# A nanobody against a Saprospirales cupin

A tryptophan, with its broad aromatic face, marks a loop near the N-terminus of this target, a cupin from Saprospirales. Around it lies a mixed surface of charged and nonpolar side chains.

Target sequence: MHDTIKPTKAYWIDTETPWEPVAEGLDRQIMGFDDKIMLVKARFKTGAVGQLHKHYHSQVTYVESGEFEMTIGDDVRIIRKGDSYYIPPHEIHGCICRSPGILIDVFSPAREDFLGHEQLNLESWPAK

Starting nanobody: EVQLVESGGGLVQAGGSLRLSCVASGITIDREILAWYRQPPGNERDWVATIGPHKTKYADSVKGRFTVSRDNAKNTLYLQMNSLEPEDTATYYCWDLVDPIWGQGTLVTVSS

Here is the predicted structure of the unmutated complex.
């Protein structure tokens, strides 16, 4: 039997969903998932840093609000409300918040490391 | 109907210990992704810890002092709180990340 993540309820209400600190001036709100997909809101204060890192999960991010200096690989760009970006598996990325805002991150597969879970072994997903 | 009922709160002197319980019904806590949160008076809820099937994560402010565990036979989540400080004063809630509901909370007051 594979050790998978149980699907969440369908609806996630912003004001009822708690925030978890990630770093100084940065917290997140996990807002629905199963083993194949996860939505997270990342909330930044000015100057907060999304530390450079990589992960095997594919990521698409929509900028709900604020302004960010985004680094993906060697490409540095200013990203603002309404913009989006894609992070392929294993791509180094990070950001610096230029004005307070929220990034809406979608991961596939789910970020099991946020959930106290061992790495997912999904047949259709890339290896580490 | 999924329900989470917290208990075990009370008044304790700084340096003391308390164990909080969260009894679940309508779900099985075995391997469930659960969390403890706390709401200090007049403040927003703060994350305390998350327990998943394999690992437990703790907020820096409680690391080394608080321990989360579960008793699957009693369908109960525990928060063991040691070396309590006045800053730990809050209403403590358990939270199910899979079936997101809040219990009513249990009040912990740490006096100096």
């Amino acid at each position: 039997m594979h050790d998978t993540i149980k699907p969440t309820k369908a609806y996630w209400i912003d004001t009822e969903t708690p925030w978890e600190p990630v770093a100084e001036g940065l917290d997140r709100q996990i807002m629905g998932f199963d083993d194949k997909i996860m939505l997270v809101k990342a909330r930044f204060k000015t100057g907060a840093v999304g530390q450079l890192h990589k992960h095997y999960h594919s990521q698409v991010t929509y900028v709900e609000s604020g302004e960010f200096e985004m680094t993906i690989g060697d490409d540095v760009r200013i990203i603002r409300k309404g913009d989006s970006y894609y992070i392929p598996p294993h791509e180094i990325h990070g950001c610096i918040c230029r004005s307070p805002g929220i990034l809406i991150d979608v991961f596939s597969p789910a970020r099991e490391d946020f959930l106290g879970h061992e790495q997912l072994n999904l047949e259709s997903w890339p290896a580490k | 109907e999924v329900q989470l009922v917290e208990s075990g709160g009370g008044l304790v002197q700084a340096g003391g210990s308390l164990r909080l319980s969260c009894v679940a019904s309508g779900i099985t806590i075995d391997r469930e992704i659960l969390a403890w949160y706390r709401q200090p008076p007049g403040n927003e809820r703060d994350w305390v810890a998350t327990i998943g099937p394999h690992k437990t994560k703790y907020a820096d402010s409680v690391k080394g002092r608080f321990t989360v565990s579960r008793d699957n036979a009693k369908n109960t989540l525990y928060l063991q709180m040691n070396s309590l400080e006045p800053e730990d004063t809050a209403t403590y809630y358990c939270w199910d990340l899979v079936d997101p509901i809040w219990g009513q909370g249990t009040l912990v007051t740490v006096s100096s």

Residues are numbered sequentially along each chain, without an antibody numbering scheme. All structures and outcomes here were computed, and none was tested by experiment.

At the start, the nanobody's CDR3 lay against target K6, K9 and W12, and its CDR2 against the loop around target G116. Framework aromatics covered target P18 and P21. Each mutant carried swaps in the nanobody and was compared with the reference, the best design up to that point.

## 1. P100Q

The model indicated that P100Q strengthened the interface. In CDR3, proline had packed on target K9 and W12. Glutamine kept the W12 contact and hydrogen-bonded to the target backbone at Y11, which proline's side chain cannot do. Binder L97 also settled onto target W12 and F33, while binder D99 traded its salt bridge with target K9 for a backbone hydrogen bond. This mutant became the reference.

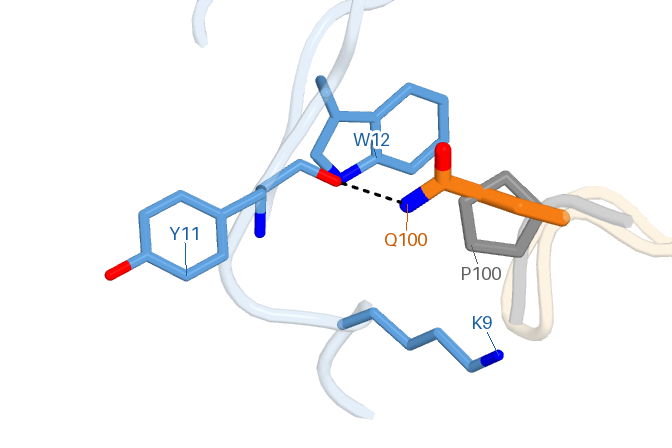
P100Q beside target K9, Y11 and W12, with the old side chain gray, the new one orange and target residues blue. These views use one predicted model apiece and draw its polar contacts as dashes; the text goes by what most predictions agree on, which may be fewer bonds.

## 2. I33V, V98F

The I33V, V98F mutant, modelled with the target, was seemingly a stronger binder. In CDR1, the smaller valine still touched target L115. In CDR3, phenylalanine lay against target K6 and F33, as valine had, though without the backbone hydrogen bond to K9. A broader nonpolar face may have suited that patch, but the swaps were not separated. Both were kept.

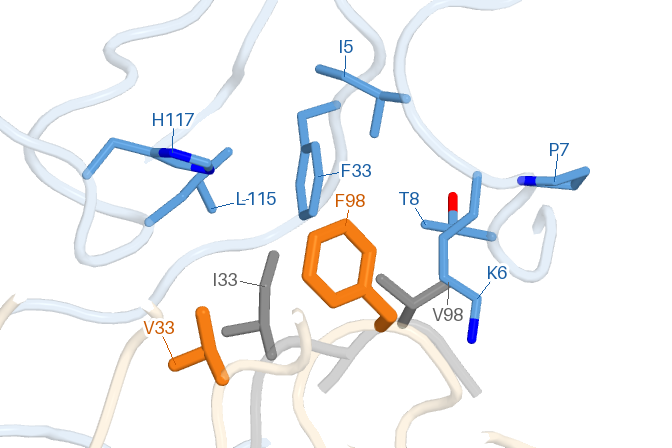
V98F and I33V with target K6, F33 and L115.

## 3. L97R, D99W, Q100L

With L97R, D99W and Q100L, predicted binding deteriorated sharply, and no reliable pose emerged. In the reference, these CDR3 positions had supplied packing on target W12, I30 and F33, a salt bridge to K6 and the hydrogen bond to Y11. Placing arginine's charge in a nonpolar cluster was one plausible cost.

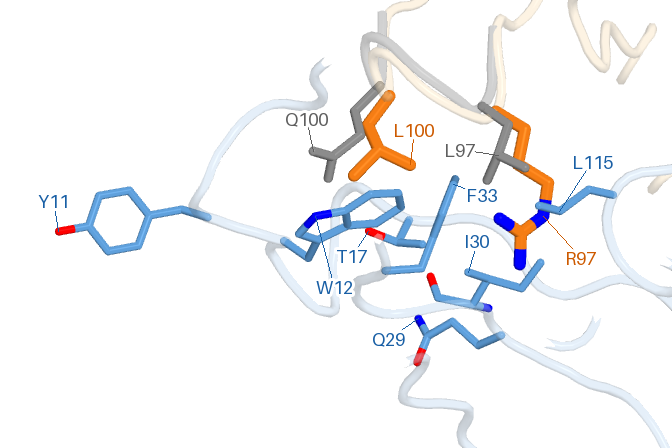
L97R and Q100L laid onto the earlier design's pose, near target Y11, W12, I30 and F33.

## 4. H54P

According to the model, H54P greatly weakened the interface. This CDR2 histidine had made a backbone-to-backbone hydrogen bond with target G116. Proline still touched target H117, but the bond vanished, as did the packing of neighbouring binder P53. Proline lacks an amide hydrogen and restricts the backbone, and either property could have spoiled the pairing.

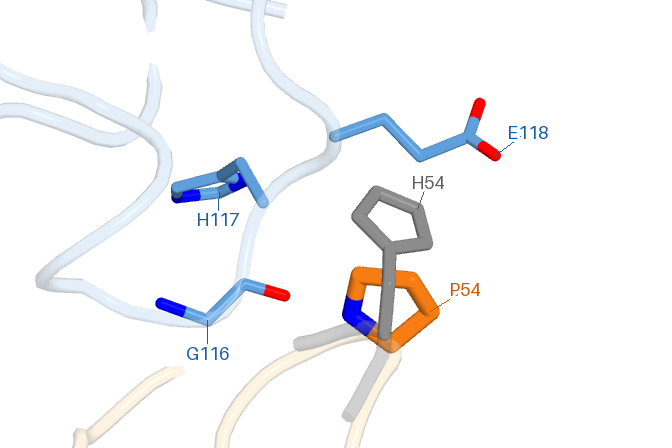
H54P beside target G116, H117 and E118.

## 5. T50H

Modelled in complex, T50H appeared to be a weaker binder. Threonine in CDR2 had hydrogen-bonded to target E20, and histidine did so too. The contacts therefore did not explain the decline, though the larger ring may have fitted less comfortably.

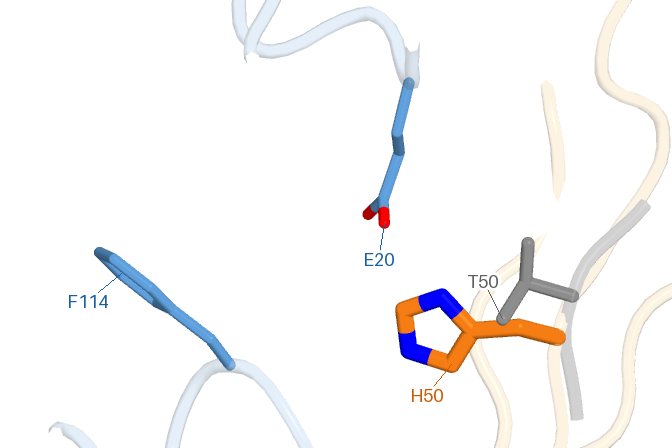
T50H with target E20 and F114.

## 6. G52Y, P53V, L97V

For G52Y, P53V and L97V, computed binding fell far below the reference, and the nanobody could not be placed with confidence. Two swaps altered CDR2 where it met target G116 and H117. The third shortened the leucine lying against target W12, I30 and F33. Crowding in one loop or lost reach in the other could have been responsible.

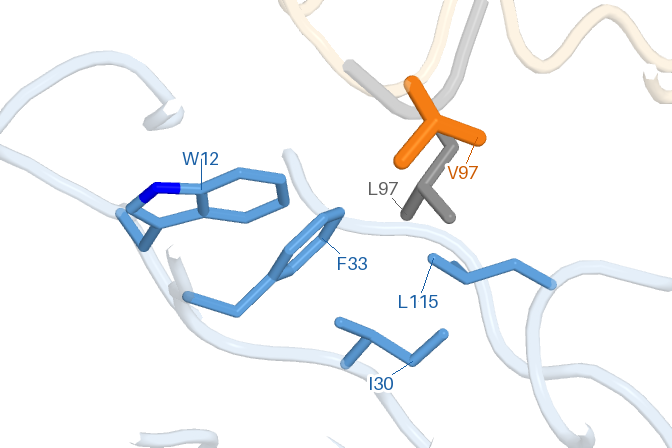
L97V among target W12, I30, F33 and L115.

## 7. Q100M

The prediction was that Q100M weakened the interface. Methionine packed on target K9 and W12 but gave up glutamine's hydrogen bond to the Y11 backbone. In this setting, its flexible nonpolar chain apparently did not make up the difference.

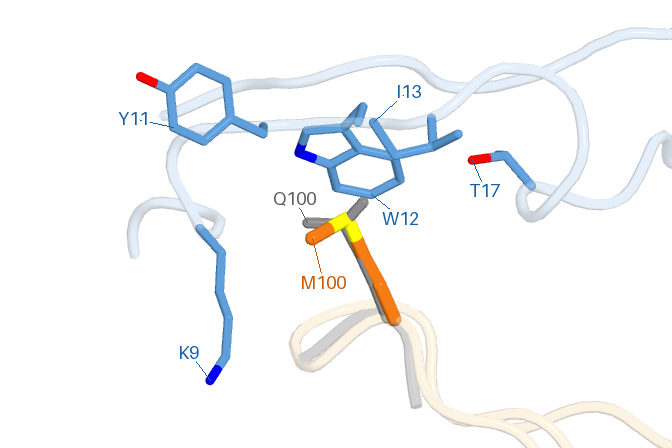
Q100M near target K9, Y11 and W12.

## 8. V33W, T50D, K57F

The V33W, T50D, K57F mutant was seemingly a far weaker binder, with no dependable modelled pose. Target E20 had been held by a hydrogen bond from binder T50 and a salt bridge from binder K57. The swaps brought a negative charge toward it and removed the positive one, probably a poor combination. Tryptophan also added bulk where valine had met target L115.

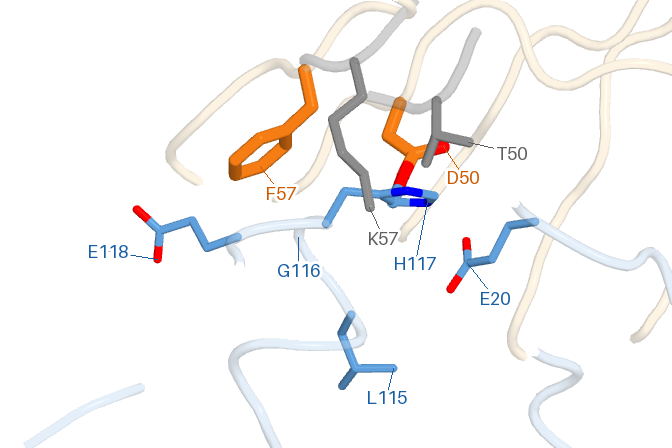
K57F and T50D with target E20, L115 and G116.

## 9. G52L

With G52L, predicted binding improved. Glycine in CDR2 had only grazed target G116, whereas leucine packed against both L115 and G116, suggesting that it filled unused space with nonpolar surface. Binder R31 also regained a salt bridge with target D3 that had lapsed in the second mutant. G52L joined the reference.

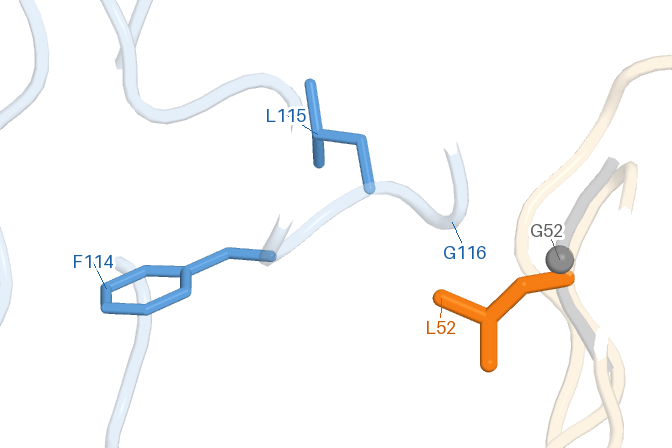
G52L against target F114, L115 and G116.

## 10. F98D

The model showed F98D severely weakening the interface. Aspartate formed a salt bridge with target K6, and binder H54 gained a hydrogen bond to target D3, but the ring's packing on K6 and F33 was gone. Covering this patch seemed to matter more than pairing with the lysine's charge.

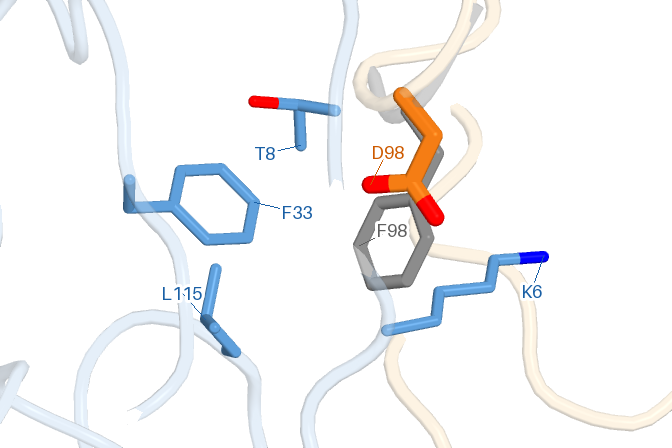
F98D near target K6, T8 and F33.

## 11. V33Q, P53L, D99Y

Modelled with the target, the V33Q, P53L, D99Y mutant looked much the weaker binder. Glutamine lost valine's packing on target L115, and leucine, like the proline before it, only brushed G116. Tyrosine scarcely reached target K9, where aspartate had made a backbone hydrogen bond, and binder Q100 lost its bond to Y11. Both CDR1 and CDR3 thus appeared to loosen.

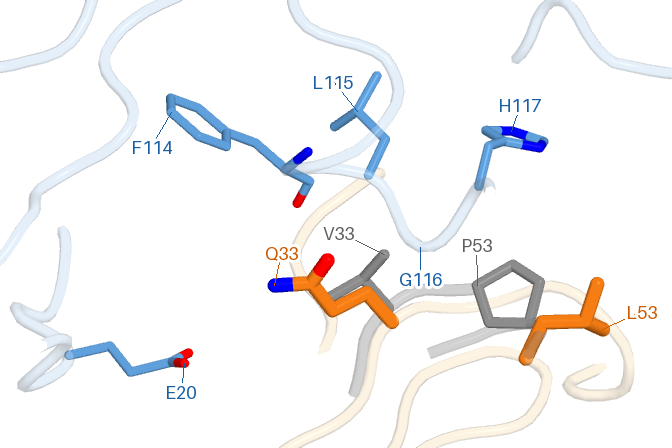
P53L and V33Q near target F114, L115, G116 and H117.

## 12. R31N, T50N, F98S

For R31N, T50N and F98S, predicted binding dropped steeply. N31 in CDR1 lost arginine's salt bridge with target D3, while N50 preserved the hydrogen bond to E20. The small, polar S98 no longer covered target K6 and F33. That loss echoed F98D, although the other swaps may have contributed.

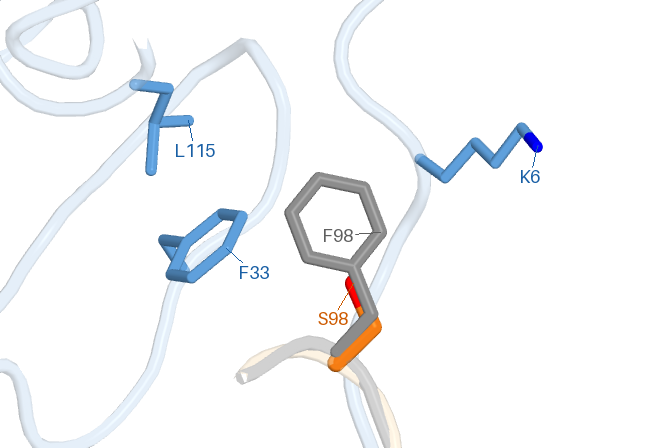
F98S with target K6, F33 and L115.

## 13. E32D, K57A, L97Y

The calculation indicated that E32D, K57A and L97Y greatly weakened the interface, leaving no credible pose. The swaps shortened the CDR1 acid paired with target K6, removed the positive partner of E20, and put a larger, hydroxyl-bearing ring against W12, I30 and F33. Their separate costs could not be told apart.

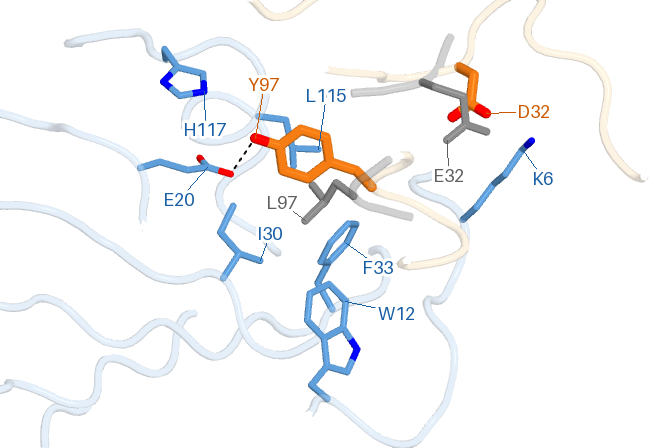
L97Y and E32D with target K6, W12, I30 and F33.

## 14. T28D, K57R, D99E

The T28D, K57R, D99E mutant was seemingly a stronger binder in the model. Arginine kept lysine's salt bridge with target E20, packed against that residue and hydrogen-bonded to the P21 backbone. The longer E99 formed a salt bridge with target K9 in place of a backbone hydrogen bond. Position 28 in CDR1 made no lasting contact before or after. Better reach with unchanged charge at 57 and 99 may have explained the gain, and all three swaps were retained.

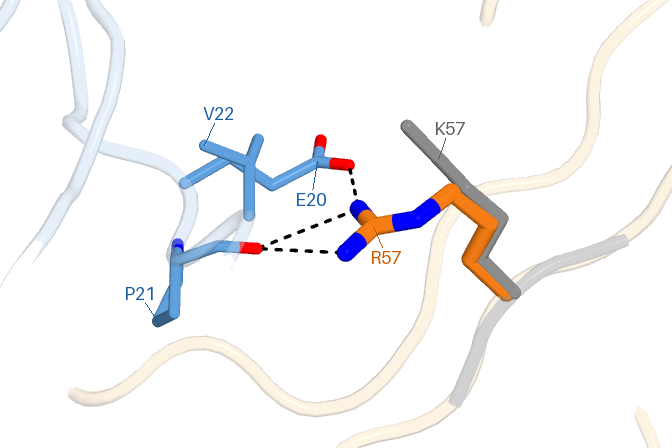
K57R beside target E20, P21 and V22.

## 15. P53L, K55G, Q100L

With P53L, K55G and Q100L, computed binding improved. L53 kept proline's contact with target H117 and added packing and a backbone-to-backbone hydrogen bond with L115. G55 gave up only glancing contacts, and binder H54 stopped packing on target G116. L100 exchanged the bond to target Y11 for packing on K9, still touching W12. Both leucines had appeared in losing mutants, so their value may have depended on their companions. This mutant became the reference.

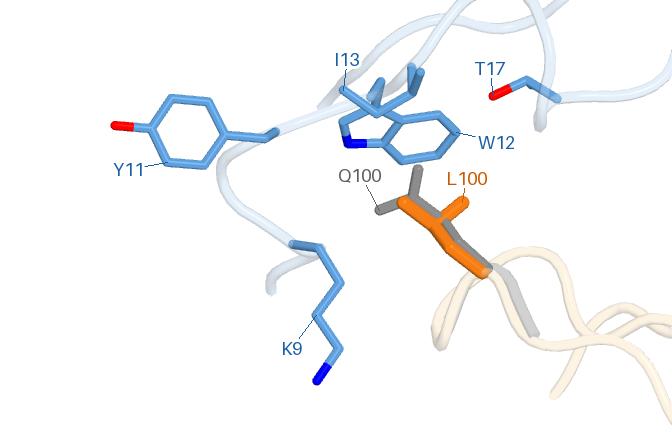
Q100L near target K9, Y11 and W12.

## 16. R31Y, R57L, L100M

The model suggested that R31Y, R57L and L100M weakened the interface greatly. Position 31 stayed marginal, and M100 still packed on target K9 and W12, adding Y11. L57, however, lost the salt bridge to target E20 and the bond to P21, and binder T50 also released E20. Leaving that acid without these partners was the likeliest cost.

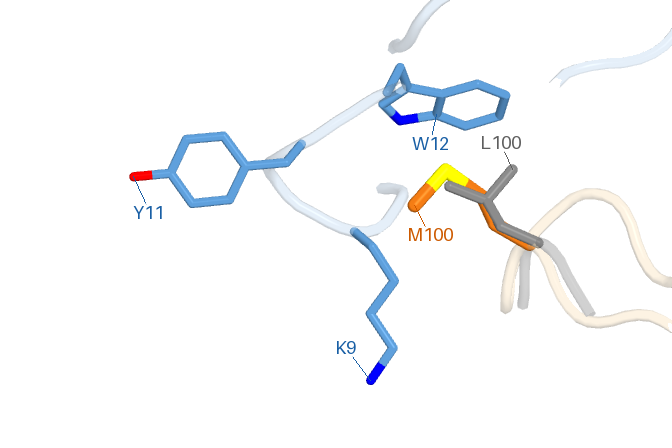
L100M with target K9, Y11 and W12.

## 17. W95Q

Modelled with the target, W95Q seemed a far weaker binder and found no trustworthy pose. The tryptophan at the base of CDR3 had packed on target P18. Aromatic faces pair well with proline rings, and glutamine probably could not supply that surface or support the loop as well.

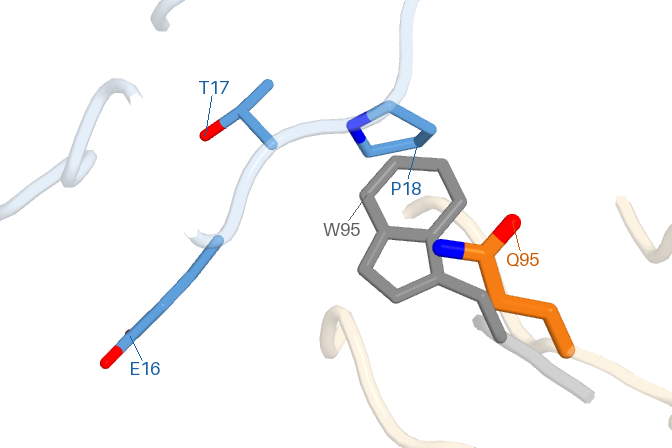
W95Q near target E16, T17 and P18.

## 18. L52R, L53I, L100K

For L52R, L53I and L100K, predicted binding deteriorated. R52 and K100 kept the leucines' packing and added hydrogen bonds to the target backbone at D113 and Y11, respectively. I53 retained its backbone bond with target L115 but no longer packed on it. That loss, or the cost of partly burying new charges, may have outweighed the added bonds.

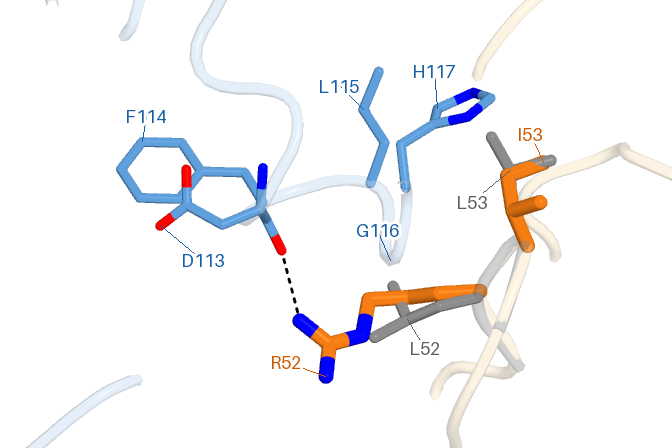
L52R and L53I beside target D113, L115, G116 and H117.

## What the target wanted

Mutant 15 was the best design, with a confidently modelled interface and predicted binding far better than at the start.

Final nanobody: EVQLVESGGGLVQAGGSLRLSCVASGIDIDREVLAWYRQPPGNERDWVATILLHGTRYADSVKGRFTVSRDNAKNTLYLQMNSLEPEDTATYYCWDLFELIWGQGTLVTVSS

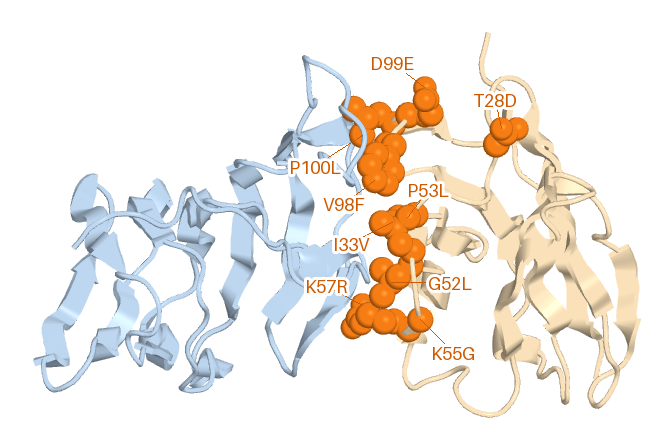
The final complex, with the target pale blue, the nanobody pale orange and side chains that differ from the start as orange spheres.

The predictions favored a nonpolar core in CDR3: L97 against target W12, I30 and F33, F98 over K6 and F33, and W95 on P18, flanked by framework Y37 and W102. Target L115 was best met by the aliphatic V33, L52 and L53, with backbone hydrogen bonds from positions 53 and 54 to target L115 and G116.

Around this core, they favored complementary charges: R57, supported by T50, for target E20, and E32 and E99 for target K6 and K9. Position 100 accepted glutamine or, with accompanying swaps, leucine.

Single swaps argued against proline at 54, histidine at 50, glutamine at 95, aspartate at 98 and methionine in place of Q100. Every mutant that replaced L97 or removed the positive charge at 57 also fared much worse, though always with other swaps present. A new salt bridge or hydrogen bond was not predicted to help when it came at the expense of packing on target F33 or L115.